Student: Which surface of the target, a MazF family transcriptional regulator from Lactobacillaceae, does this nanobody cover?

The target sequence is: MSKYPLQGDVIIIDAEPHAGRESGGHDVESGNIRRHMVVMSSDDYNRRTGLVLALPITTSDRASGSPAYYPILIPGGRNGVKGYVFLWQLQNYDYIARHGRVVNRISTNQYQDLLLNVKDMLDI

The starting binder is: EVQLLESGGGEVQPGGSLRLSCAASGFTFSGYLMSWYRQAPGKQREWVSTITKKGSTAYAESVKGRFTISRDNAKNTLYLQMSSLRAEDTAVYYCARRRIWPRGPSPDDFYVWGQGTLVTVKP

A model of the two together, with the target as the first chain:
Amino acid sequence: MSKYPLQGDVIIIDAEPHAGRESGGHDVESGNIRRHMVVMSSDDYNRRTGLVLALPITTSDRASGSPAYYPILIPGGRNGVKGYVFLWQLQNYDYIARHGRVVNRISTNQYQDLLLNVKDMLDI
Amino acid sequence: EVQLLESGGGEVQPGGSLRLSCAASGFTFSGYLMSWYRQAPGKQREWVSTITKKGSTAYAESVKGRFTISRDNAKNTLYLQMSSLRAEDTAVYYCARRRIWPRGPSPDDFYVWGQGTLVTVKP
């Protein structure tokens, strides 16, 4: 069991506190401070820094149909993930301090497409 | 209005080649990330390839090394050069425009899909 996540892992992490337009916990109003995220940063970055660069996932139906969200379905029973990846909010978090845990993994195809969205955001 | 129109599909023998085109109108083509998707009968639509505004590309593992995505911003056209075609590549191919910033509930905030062009690789 790796101490740090791998590129393409789906993690659950404490997403509070947040500020302004930053994405936070899944349902902060009901006290849920945790959020699923897709790890975009490399294995080496994650291990050497203890940080992750990750895109948040929402299960909200309100994201449906919007091209700012990437629909995602990862089978896995109780660890399955169905939702939408926020394409515009690449977040940098301390994985250990925010009590990160790996719960799933996206496919190579999904990772490659999401990576292009990150590059596009950075004008690369 | 915003339109994407695919062309270039047809029947081809295994190992053959085709070039698909997607003519875009009604928006600033050069300002958008563009993708190809495909859908085989009875299957879900699957991602094939993406090209960024600056020309960075990525491909699904199943097509990597055989397909090449490109864009001509002067002609508002997206391309997919397909080579070494296989029976598994038989599908309707769709061009898609993507926007990665939220703007609210405007119709311009939704995916734009073309009508599709059929590629059939004969047995």

Tutor: The binder's CDR1, CDR2 and nearby framework cover the target's helix from T108 to D120 and its tail, D123 and I124. CDR3 reaches toward the target loop around P67. Numbering runs sequentially along each chain, without an antibody scheme. Every structure and binding outcome here is a computed prediction, and none comes from an assay.

Student: Call the best design so far the reference. What does the binder mutation Y111N do to binding?

Tutor: It weakens predicted binding, so the starting design remains the reference. In CDR3, Y111 rests against the target's P67, a common pairing of aromatic and proline rings. With asparagine there is no reliable pose, so the loss of that ring is only a plausible cause.

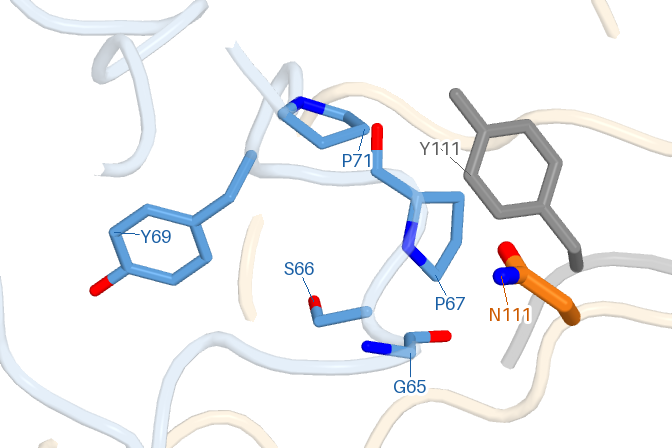
Y111N near target residues G65, S66, P67, Y69 and P71, with the old side chain gray, the new one orange and the target's residues blue. The close-ups each come from a single predicted structure, whose polar contacts are dashed; the text counts only contacts that most of the models share.

Student: Could I100M boost the binder's affinity?

Tutor: No, it is predicted to reduce binding. This CDR3 position trades contact with the target's M121 for D120. Binder R99 also loses its backbone hydrogen bond to target A68, and binder F110 leaves target G65. Flexible methionine may hold the loop less firmly than branched isoleucine.

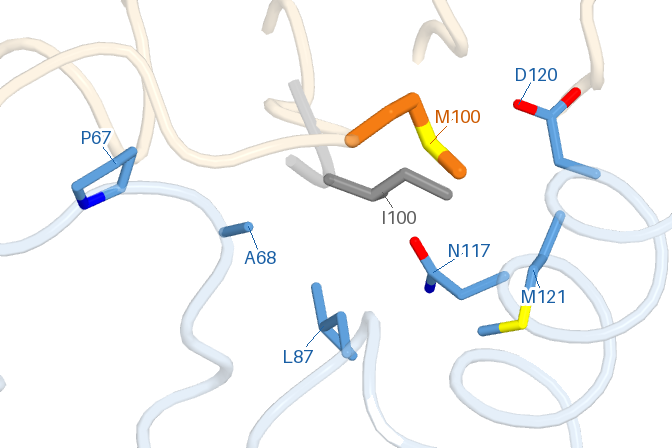
I100M, with target residues including A68, D120 and M121.

Student: Relative to the reference, is the W101R variant a tighter or a looser binder?

Tutor: Tighter, by prediction, and it becomes the reference. The CDR3 tryptophan only grazes the target's A68 and W88, and arginine only grazes G65, but the pose shifts. Binder K53 gains a hydrogen bond to the backbone of target D120, and binder F110 meets target P71. In exchange, binder R98 loses its salt bridge to target D113, and binder R99 lets go of target P67 and A68. The benefit may come from this reseating, since the new arginine touches so little.

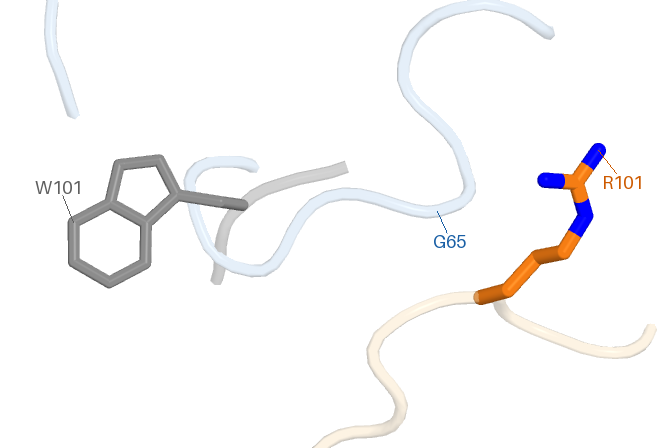
W101R near target G65, with the old binder laid onto the new pose.

Student: With R101 in place, would the binder bind better or worse after Y111N?

Tutor: Far worse, the predictions say. Y111 now just brushes the target's D113, yet the variant has no dependable pose. So faint a contact doesn't explain the drop; perhaps the ring supports CDR3 itself.

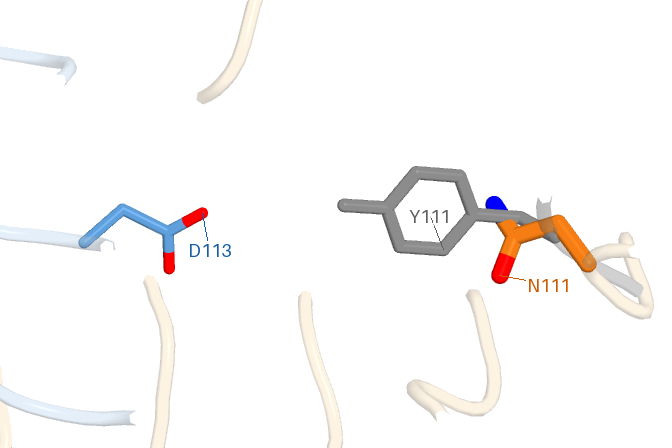
Y111N near target D113, with the variant laid onto the earlier design's pose.

Student: What does R98M do to binding?

Tutor: It greatly weakens modelled binding. In the reference, R98 of CDR3 donates a hydrogen bond to the target's N117. Methionine keeps much of the length but has neither the charge nor the donor groups, which may be why no convincing pose emerges.

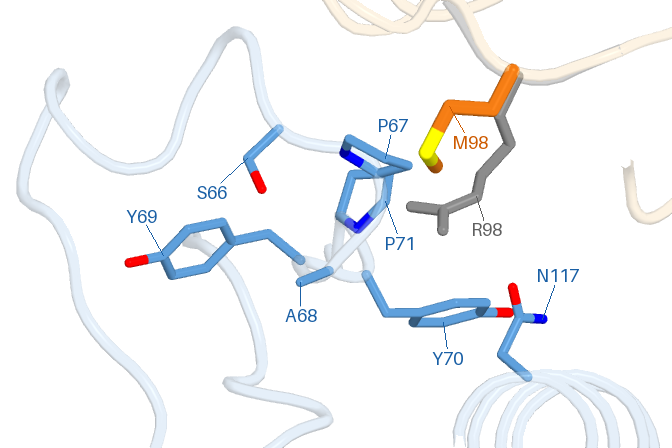
R98M laid onto the earlier design's pose, with target residues including P67, Y69 and N117.

Student: Could L33N improve the hold on the target?

Tutor: No, binding is expected to fall sharply. L33, in CDR1, lies against N117 and D120 on the target helix, and the variant cannot be placed with confidence. Although those partners are polar, leucine probably fits against their carbon atoms in a way that a polar amide cannot.

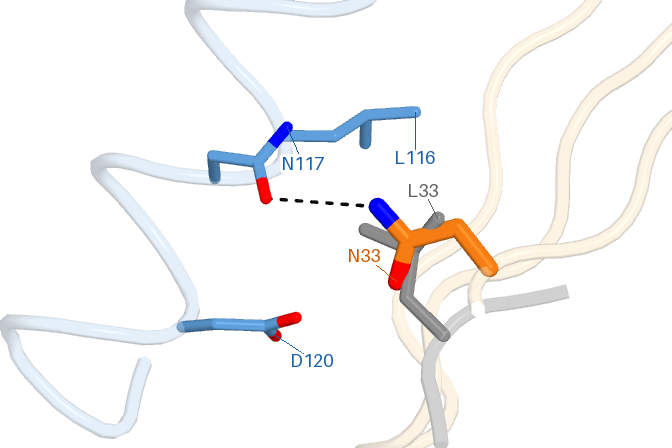
L33N beside target L116, N117 and D120.

Student: Is the L33V variant tighter or looser than the reference?

Tutor: Much looser in the predictions, again without a trustworthy pose. Valine is hydrophobic but shorter, and may not reach the target's N117 and D120. Taken with asparagine, it suggests that this position needs leucine's shape as well as its nonpolar character.

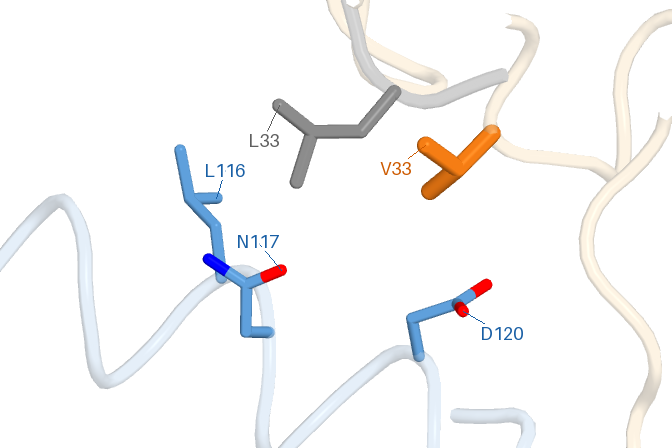
L33V beside target L116, N117 and D120.

Student: Would binding be better or worse after D108E?

Tutor: Better, as modelled, so it joins W101R in the reference. Neither acid makes lasting contact with the target, but other parts of CDR3 now engage a target strand. The backbone of binder G104 hydrogen-bonds to target Y84, and binder P105 settles against target K82 and G83. The longer side chain may alter the loop's preferred shape.

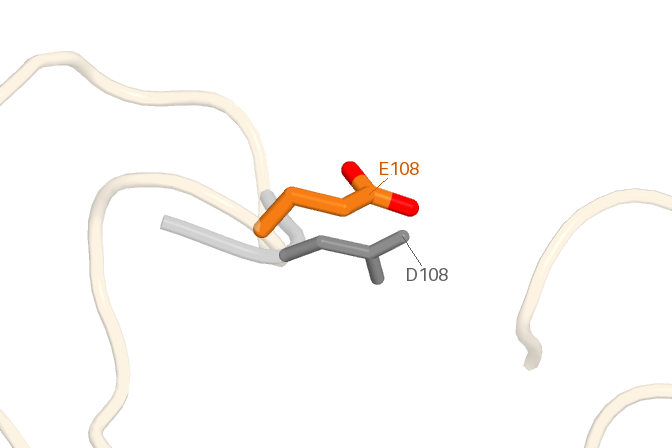
D108E, with no target residue close enough to be drawn.

Student: What does Y111N do to binding in this reference?

Tutor: It weakens computed binding severely. The tyrosine still only skims the target's D113, and asparagine again leaves the pose uncertain. The added strand contacts apparently cannot make up for whatever the tyrosine supplies.

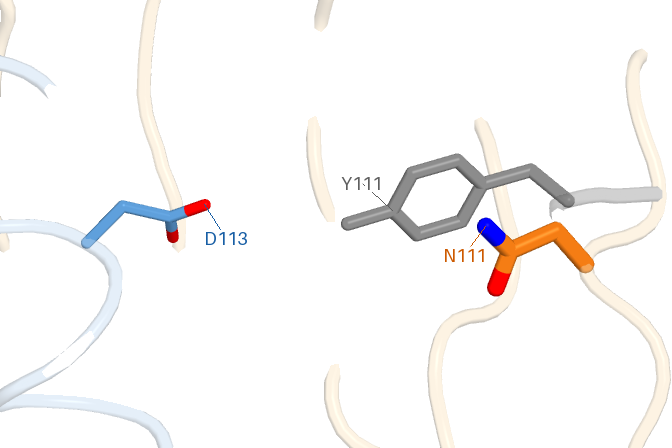
Y111N and target D113, with the variant superimposed on the earlier design's pose.

Student: Could I100Y raise the affinity?

Tutor: No, predicted affinity drops. I100 now sits lightly by the target's G65 and S66, whereas tyrosine forms a backbone-to-backbone hydrogen bond with A68. However, binder R98 comes off target P67, G104 loses its bond to target Y84, and P105 leaves target K82. As with methionine, replacing isoleucine seems to disturb the surrounding loop.

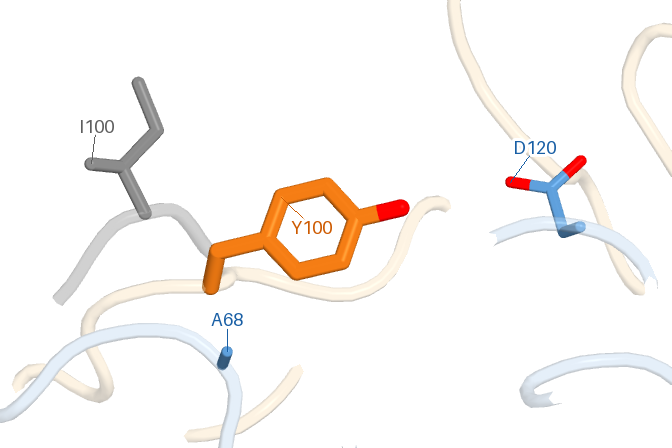
I100Y near target A68 and D120, with the old binder laid onto the new pose.

Student: Does T50F make a tighter or a looser binder than the reference?

Tutor: A far looser one, by prediction. T50, in CDR2, hydrogen-bonds to the target's D113 and nestles against L116. Phenylalanine has no hydroxyl and is probably too bulky so close to the helix, though there is no reliable pose to confirm that.

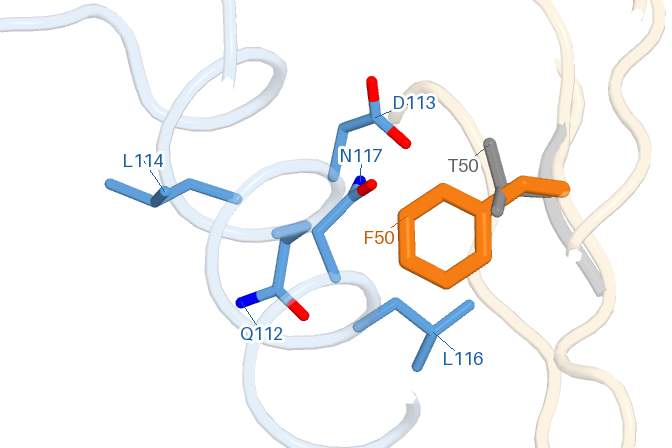
T50F laid onto the earlier design's pose, with target residues including D113 and L116.

Student: Would the binder do better or worse with Y111W?

Tutor: Worse in the predictions, though less drastically than with asparagine in this reference. A glancing contact with the target's D113 becomes one with P71, and binder P105 loses touch with target G83 and Y84. An aromatic ring may preserve part of tyrosine's role, while the larger one unsettles the loop.

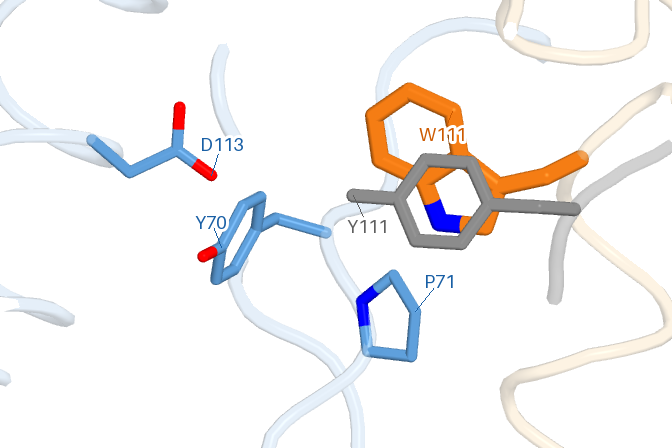
Y111W near target Y70, P71 and D113.

Student: How does G104Y affect binding?

Tutor: It is expected to weaken it. The glycine's backbone bond to the target's Y84 disappears, and tyrosine finds no stable partner. Binder P105 also parts from target K82 and G83, and binder R98 from target P67. Glycine may permit a turn or close approach that a large side chain prevents.

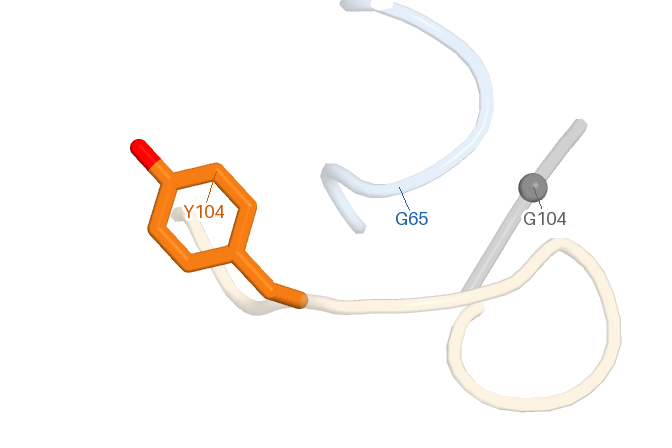
G104Y near target G65, with the old binder laid onto the new pose.

Student: Could S56D strengthen binding?

Tutor: No, modelled binding is far weaker. In CDR2, S56 hydrogen-bonds to the backbone of the target's I124. Aspartate instead forms a salt bridge with target K119, and the pose moves. Binder T52 loses its own hydrogen bond to I124, binder K54 stops touching that residue, and binder K53 loses its bond to the backbone of target D120. The new charge pair seems a poor exchange for that grip on the tail.

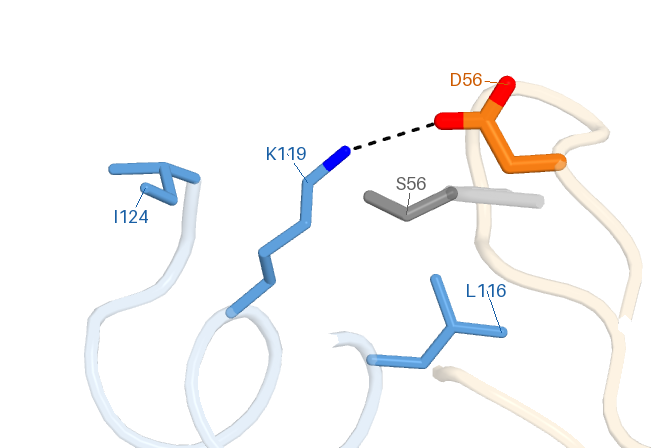
S56D near target L116, K119 and I124.

Student: Against the reference, is the R101D variant tighter or looser?

Tutor: Looser, as computed. Arginine lightly touches the target's A63 and S64, while aspartate has no persistent contact. The pose shifts, separating binder R98 from target P67, G104 from target Y84, and P105 from target K82. Arginine is thus favored over both tryptophan and aspartate, perhaps through how it seats CDR3, but its direct contacts don't explain why.

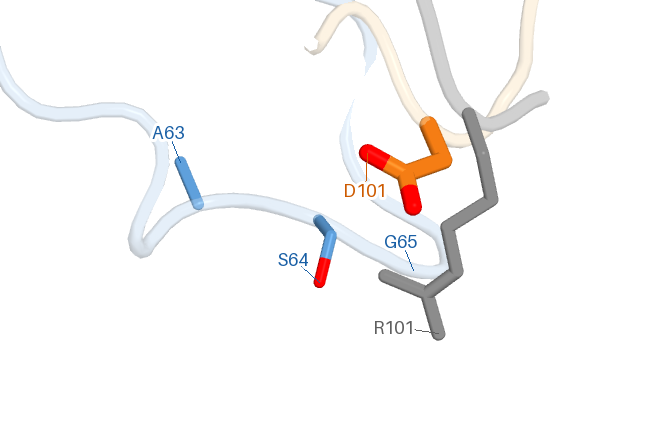
R101D near target A63, S64 and G65.

Student: Which design is best overall?

Tutor: The one carrying W101R and D108E. It is predicted to bind far better than the start, with moderate confidence in its modelled interface.

Its sequence is: EVQLLESGGGEVQPGGSLRLSCAASGFTFSGYLMSWYRQAPGKQREWVSTITKKGSTAYAESVKGRFTISRDNAKNTLYLQMSSLRAEDTAVYYCARRRIRPRGPSPEDFYVWGQGTLVTVKP

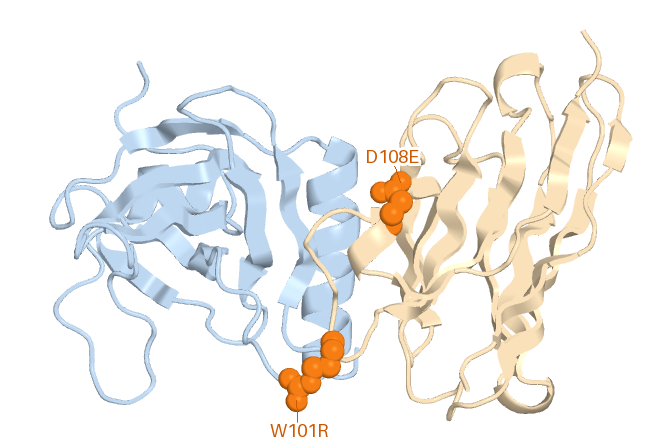
The whole final complex, with the target pale blue, the binder pale orange and the side chains from W101R and D108E as orange spheres.

Student: So what does this target want from a binder?

Tutor: Along the target helix, the predictions favor leucine at binder position 33, a small hydroxyl-bearing threonine at 50 for target D113, and arginine at 98 for target N117. At the tail, they favor serine at 56, bonding to the target backbone. Binder W47 also contacts target D113, and binder K53 forms salt bridges with target D120 and D123, though no variant tests either position.

In CDR3, they favor G104 and P105 lying against the target strand around Y84, together with isoleucine at 100, arginine at 101, glutamate at 108 and tyrosine at 111, which touch little and may shape the loop. They disfavor bulky rings at 50 and 104, a shorter or polar residue at 33, aspartate at 56 or 101, and new contacts won by displacing the existing ones.